Substitutions in a minibinder against a Bacillota 4Fe-4S Mo/W bis-MGD-type domain-containing protein

The binder covers a surface of strands, loops and one helical face on a 4Fe-4S Mo/W bis-MGD-type domain-containing protein from Bacillota, possibly a single domain of it. The surface mixes hydrophobic side chains, accessible backbone and basic residues. All structures and outcomes here come from computation, and no affinity has been measured.

Target sequence: MTKENIMKKDIVCIVCPRGCTIQVNYDKNGIISMEGSSCKRGDEYARAEILSPTRMITSSVKIDNAKYTVCPVKTGAPVSKSKIFDVMEEIYKVRIKAPVQQGDVIIKDVCGTGADIIATQTFETES

Starting binder: GLLEEAERLARELAEEPALTPARMVEAQRELLKRLSREQIRLLAREVLGEDVRFDLDDPIDKMNAENAAFAKIVSGPFRDAVLRHQ

The predicted pose of the binder on its target:
Amino acid sequence: MTKENIMKKDIVCIVCPRGCTIQVNYDKNGIISMEGSSCKRGDEYARAEILSPTRMITSSVKIDNAKYTVCPVKTGAPVSKSKIFDVMEEIYKVRIKAPVQQGDVIIKDVCGTGADIIATQTFETES
Amino acid sequence: GLLEEAERLARELAEEPALTPARMVEAQRELLKRLSREQIRLLAREVLGEDVRFDLDDPIDKMNAENAAFAKIVSGPFRDAVLRHQ
């Protein structure tokens, strides 16, 4: 008889300023119980975090003709956490040249996620 | 110092023909082990904002935070903040 692994995770809810800690018990079939939530939005936040977590992804790309050799980048919107390695592999393939403005799109619709990769700093051309 | 090592590492990584997440983690590990978990969290939040969370016990979240921290160290004005908190 195969026993299911019951997993526990404490999630700090960021939906409101209260910052409730929600303890979630879950297994491969889904969520078993949640405790510590003070509102329905906190429950929804905790479910999403367990079942379908998303993250802003950060990294850097190579940059030429600038004072520094890497330009920091991030996704323009949260993407599935399961995509983080795929997204990072695409980011690491990229090489750009100064000048770059903060907010410039470096990769459009990365890995089909609907999110762009954008520069988070401005780099002038090195003189 | 830390800045010189960070710049050397960034230059080496920029010259690599194929860079993978695993190679990046390996290359950054020596530099970033000089930072506390809280310093890594601080640098990552400067890229992503105060509302973004990292579970540094989750390997994927840790890598994401370390990427942000590394980028801040080697890319400009935020590295001064890190050096003041060492």

The binder's fourth helix, including Ile60 to Ser75, supplies much of the starting interface. Each mutant is made from the running best, initially this design, and compared with it.

The first mutant combines V47F and V74T. Binder Val47 rests against target Thr120, and binder Val74 against target Val70. The modelled interaction gets weaker. Phe47 also reaches target Thr58 and Lys74, but Thr74 leaves Val70, so the polar hydroxyl may be unsuited to that hydrophobic neighbour.

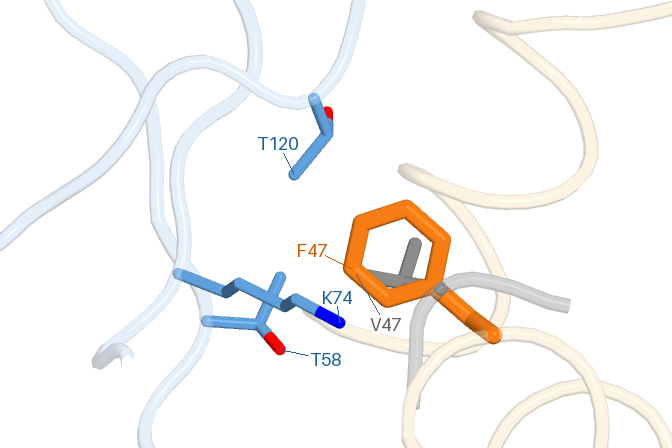
V47F near target Thr58, Lys74 and Thr120, with the old side chain gray, the new one orange and target residues blue. Only one of the repeated predictions is pictured each time, with dashes for its possible hydrogen bonds; a bond that most other predictions lack is treated as absent in the text.

A10F replaces an alanine that grazes target Thr69, while V74L enlarges the side chain facing target Val70. This mutant scores below the starting design. Leu74 keeps its partner and Phe10 spreads over target Ser60, Val61, Lys62 and Val70, but binder Glu16 loses its backbone hydrogen bond to Lys62. The ring may be displacing that loop.

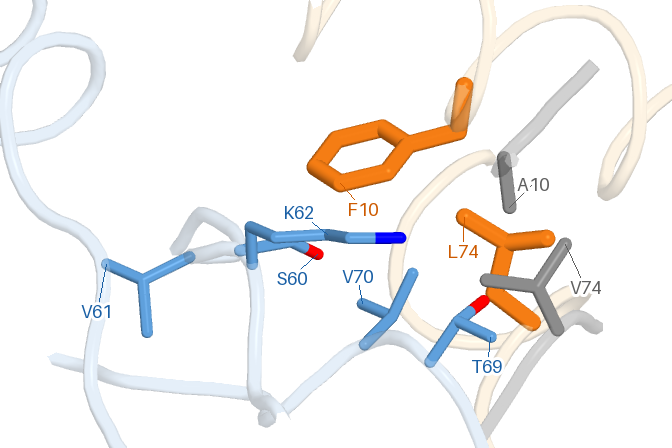
A10F and V74L with target Ser60, Val61, Lys62, Thr69 and Val70.

V74L is also tried with N67D and K72H. Binder Asn67 lies against target Met88, and binder Lys72 hydrogen-bonds to target Gln121. The modelled interface deteriorates sharply. The binder cannot be placed reliably, so no contacts are available to explain why.

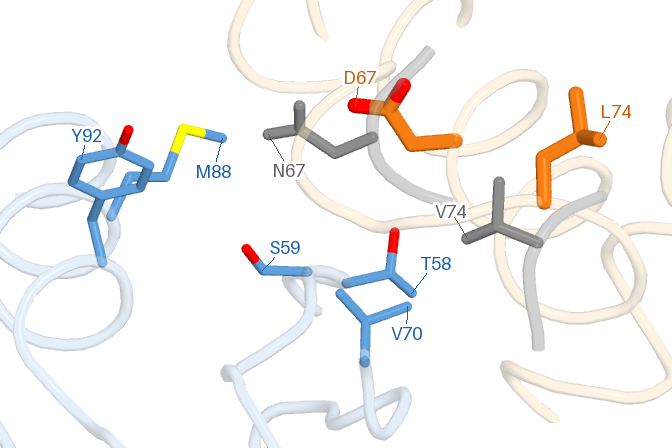
N67D and V74L with target Thr58, Ser59, Val70, Met88 and Tyr92.

A10S and V74M revisit the positions beside target Thr69 and Val70. The pair is expected to enhance affinity and becomes the running best. Ser10 still only brushes Thr69, Met74 retains Val70, and binder Leu19 and Leu48 gain target Val61 and Met56, respectively. Flexible methionine may let the binder settle more closely, though the two substitutions are not separated.

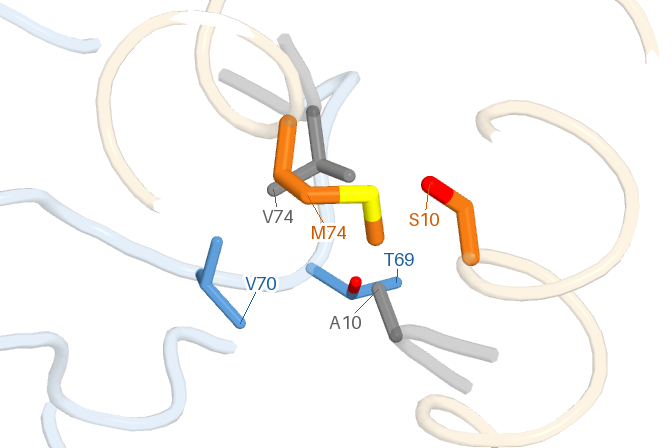
V74M and A10S with target Thr69 and Val70.

D51E, M74T and S75G alter a light contact with target Ile14, the contact with target Val70, and a serine that meets target Pro72 and hydrogen-bonds to target Gln121. The mutant scores far below the running best. Glu51 has no lasting partner, Thr74 only skims Val70, and Gly75 loses both Pro72 and Gln121. The end of the helix probably loses its hold.

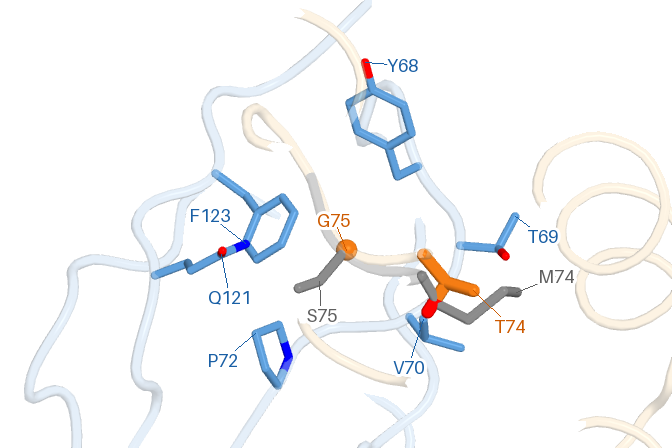
S75G and M74T with target Tyr68, Thr69, Val70, Pro72, Gln121 and Phe123.

S75A changes the same serine, alongside D61N at an aspartate that forms salt bridges with target Arg55 and Lys81. The modelled interaction is essentially unchanged. Ala75 lies against target Pro72 and Phe123 and keeps the backbone bond to Gln121, suggesting that the hydroxyl is dispensable. Asn61 loses the salt bridges, but binder Asp58 picks up Arg55, perhaps compensating.

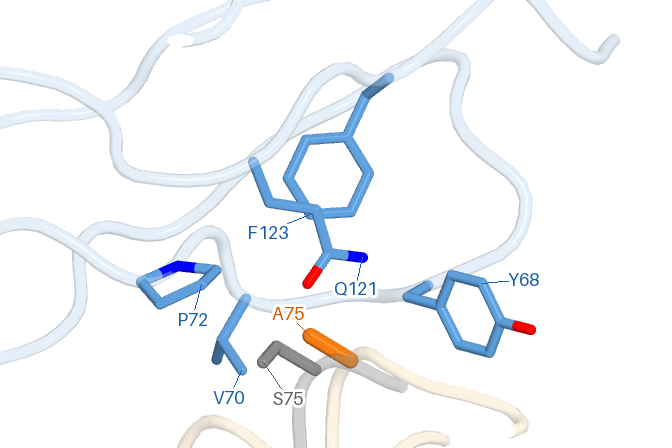
S75A with target Tyr68, Val70, Pro72, Gln121 and Phe123.

L13A shortens a leucine whose backbone bonds to target Lys62. It comes with N67Q, at an asparagine that touches target Met88 and bonds to the backbone of target Thr58. Together they are expected to reduce affinity greatly. Gln67 finds hydrogen bonds to target Ser59 and Tyr92, but binder residues 13, 14 and 16 all release Lys62, which is plausibly the greater cost.

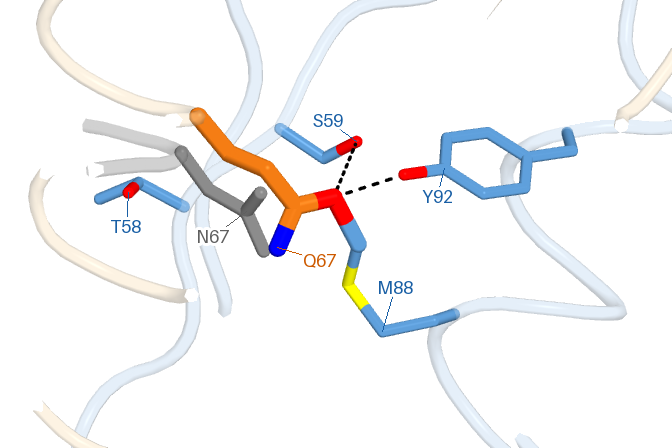
N67Q with target Thr58, Ser59, Met88 and Tyr92.

N67D returns with V47L, whose valine now only brushes target Thr58 and Lys74. The modelled interface deteriorates. Leu47 remains marginal, while Asp67 keeps target Met88 but loses the bond to the Thr58 backbone. A carboxylate cannot donate a hydrogen bond as an amide does, which may account for this.

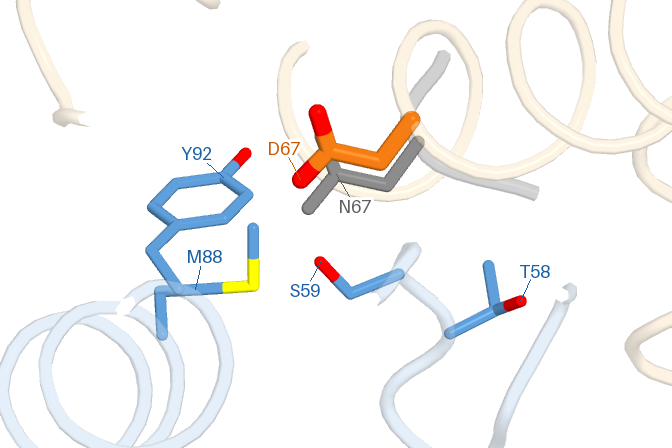
N67D with target Thr58, Ser59, Met88 and Tyr92.

V25A and L35I change residues without persistent target contacts, and P77S a loop proline that grazes target Tyr68. The modelled interaction gets stronger, and all three are carried forward. Ala25 and Ile35 stay off the target, whereas Ser77 hydrogen-bonds to target Gln121. That bond is the visible candidate, although some contacts are lost elsewhere and effects within the binder cannot be excluded.

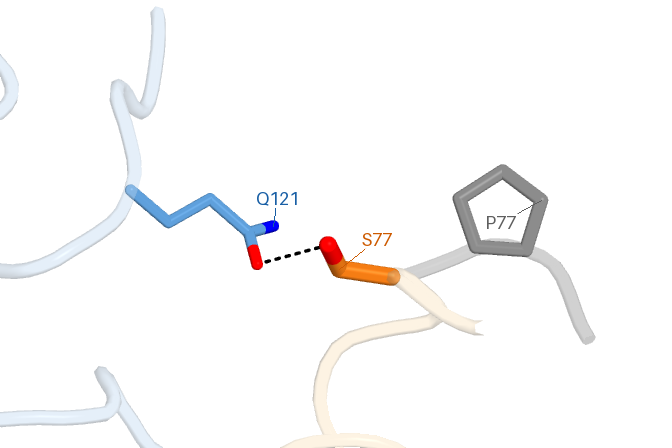
P77S near target Gln121, with the old binder laid onto the new pose.

N64H and S75F enlarge two polar residues. Binder Asn64 bonds to the backbone of target Met56 and to Thr58, while binder Ser75 meets target Pro72, Phe123 and Gln121. These substitutions are expected to hurt badly. His64 loses the Met56 bond, and Phe75 touches more surface but no longer hydrogen-bonds to Gln121. Distant bonds to target Lys62 and Arg95 also disappear, suggesting that the bulk shifts the binder.

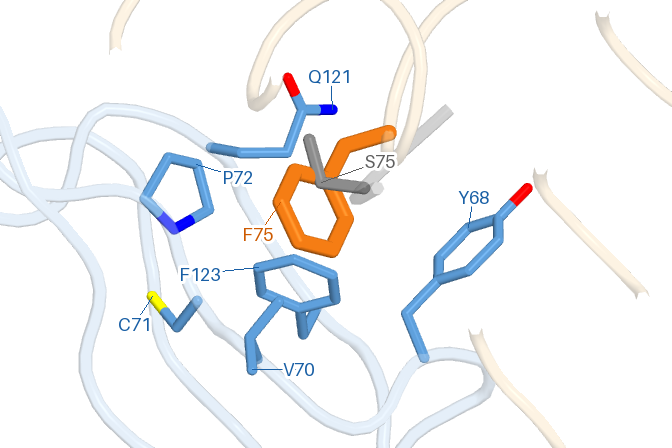
S75F with target Tyr68, Val70, Cys71, Pro72, Gln121 and Phe123.

L19F changes a loop leucine lying against target Val61, Lys62 and Tyr92, and A68G removes a methyl group facing target Thr58. The mutant scores above the running best and replaces it. Phe19 keeps those partners and adds target Val70, so the ring probably fills the patch better. Gly68 scarcely meets Thr58, and binder Asn64 and Asn67 lose some bonds to it, but binder Leu48 gains a backbone bond to target Lys74.

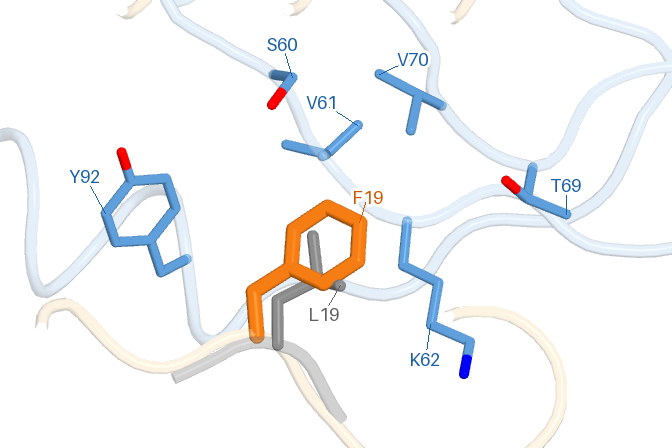
L19F with target Ser60, Val61, Lys62, Thr69, Val70 and Tyr92.

E15Y, E16Y and L48I follow. Binder Glu15 grazes target Lys62, Glu16 bonds to it through the backbone, and Leu48 lies against target Met56, Thr58 and Lys74. The mutant scores about level with the running best, which is retained. Both backbone bonds survive, and Ile48 gives up only its packing against Lys74. Interactions made by the main chain can evidently tolerate some side-chain changes.

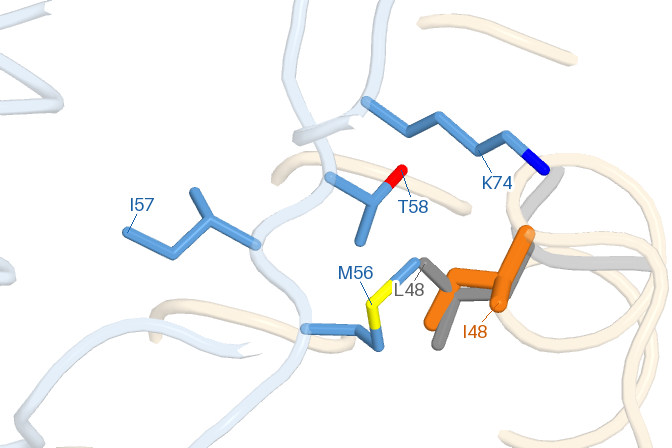
L48I with target Met56, Ile57, Thr58 and Lys74.

S10F replaces a serine now hydrogen-bonded to target Thr69, while F19L restores leucine at the patch around target Val61 and Val70. The pair is expected to reduce affinity. Phe10 meets target Tyr68 and Thr69 without the hydrogen bond, and Leu19 falls short of Val70. This fits a preference for a small residue at 10 and a ring at 19, without isolating either.

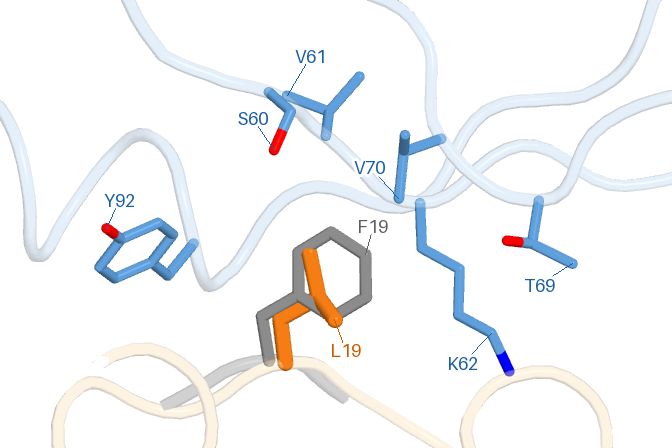
F19L with target Ser60, Val61, Lys62, Thr69, Val70 and Tyr92.

In T20V and A71N, the threonine lightly touches target Tyr92 and the alanine sits against target Ser60 and Pro72. The modelled interaction gets much weaker. Val20 is off the target, and although Asn71 hydrogen-bonds to target Thr58, Ser59 and Ser60, binder Phe19 loses target Val70 and binder Ala14 loses target Lys62. The amide may prop the surfaces apart.

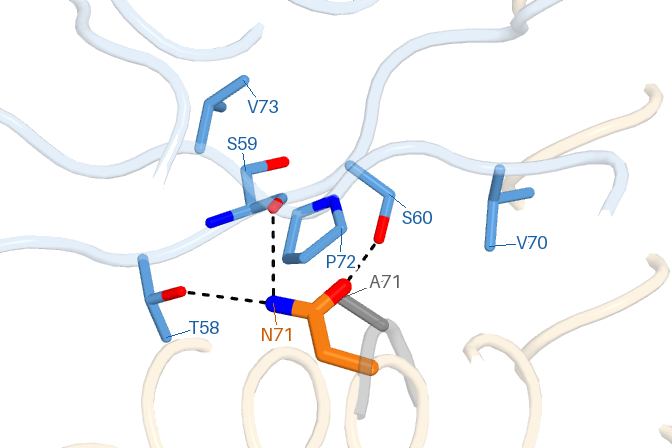
A71N with target Thr58, Ser59, Ser60, Val70, Pro72 and Val73.

E16D shortens the glutamate whose backbone holds target Lys62, and Q28F replaces a glutamine at the edge of target Tyr92. The mutant scores below the running best. Neither new residue keeps a target contact, and binder Leu13 and Ala14 also let go of Lys62. The loop may have changed shape.

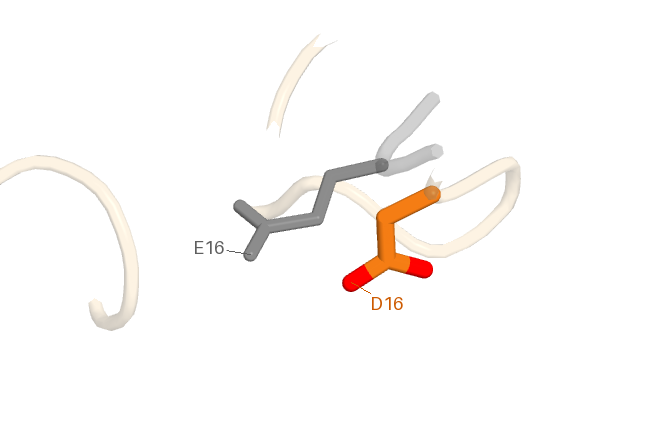
E16D, with the old binder laid onto the new pose and no target residue close enough to draw.

E16Y, at that same link to target Lys62, is paired with P17L, at a proline whose backbone bonds to target Arg95. The modelled interface deteriorates severely. Leu17 loses Arg95, the backbone bonds of binder residues 13, 14 and 16 to Lys62 vanish, and binder Phe19 leaves target Val61. Since Tyr16 was tolerated earlier, the loss of proline's rigidity is the likelier cause.

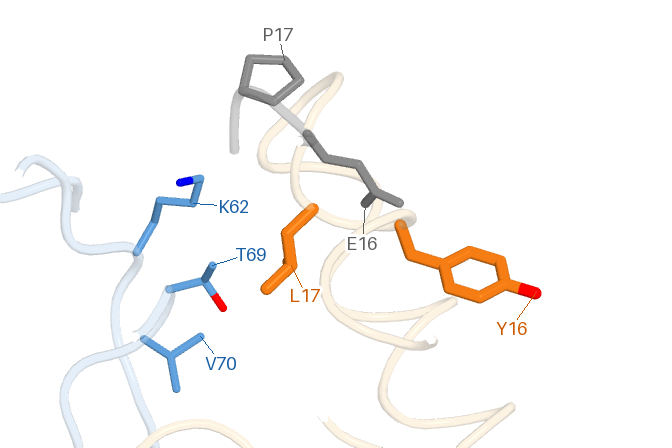
P17L and E16Y near target Lys62, Thr69 and Val70, with the old binder laid onto the new pose.

F19G and S75G remove the side chains facing the target's Val61 patch and Pro72. They are expected to hurt greatly. Gly19 loses all its partners, and Gly75 keeps only the backbone bond to target Gln121. Lost packing at two separate sites, together with added flexibility, probably explains the decline.

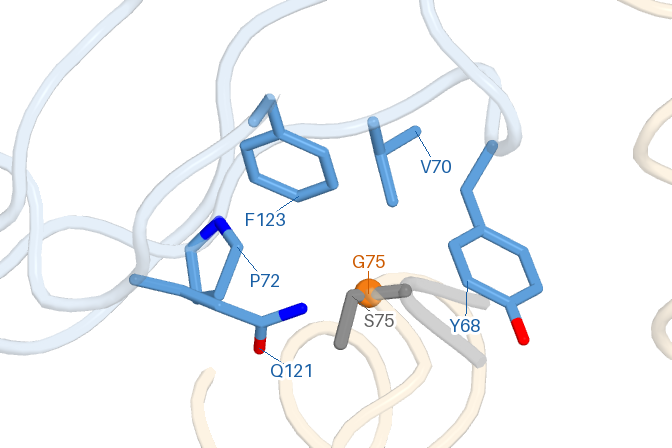
S75G with target Tyr68, Val70, Pro72, Gln121 and Phe123.

The best design overall carries A10S, L19F, V25A, L35I, A68G, V74M and P77S. It scores far above the start, with a confidently predicted interface.

Final binder: GLLEEAERLSRELAEEPAFTPARMAEAQRELLKRISREQIRLLAREVLGEDVRFDLDDPIDKMNAENGAFAKIMSGSFRDAVLRHQ

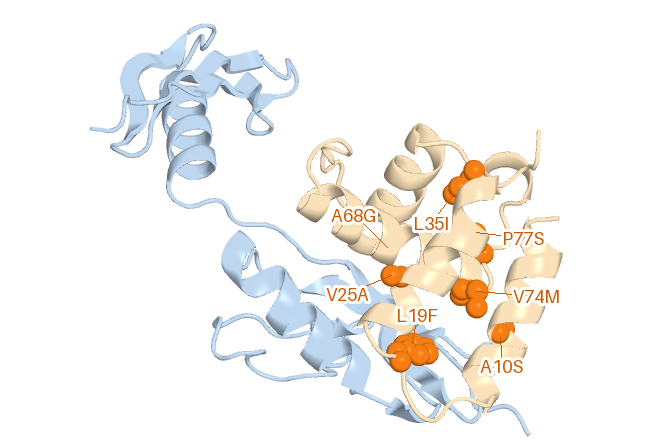
The final complex, with the target pale blue, the binder pale orange and side chains that differ from the start as orange spheres.

The predictions favor a binder whose residues 13 to 17 present their backbone to target Lys62 and Arg95, with proline kept at 17. They favor an aromatic ring at binder position 19, against target Val61, Val70 and Tyr92, and a hydrophobic side chain such as methionine at 74. Hydrophobic residues at binder positions 47 and 48 cover the area around target Thr58, and those at 60 and 63 cover target Ile84 and Phe85. Asparagines suit binder positions 64 and 67, while acidic residues at 58 and 61 pair with target Lys81 and Arg55, although the charge at 61 appears dispensable. Binder positions 10, 71 and 75 seem to need small side chains, with serine or alanine at 75.

Because substitutions were tested in groups, each preference is an inference. The predictions argue against phenylalanine at binder position 10 or 75, aspartate at 67, threonine at 74 and glycine at 19 or 75. They also disfavor adding local contacts at the expense of the backbone bonds to target Lys62.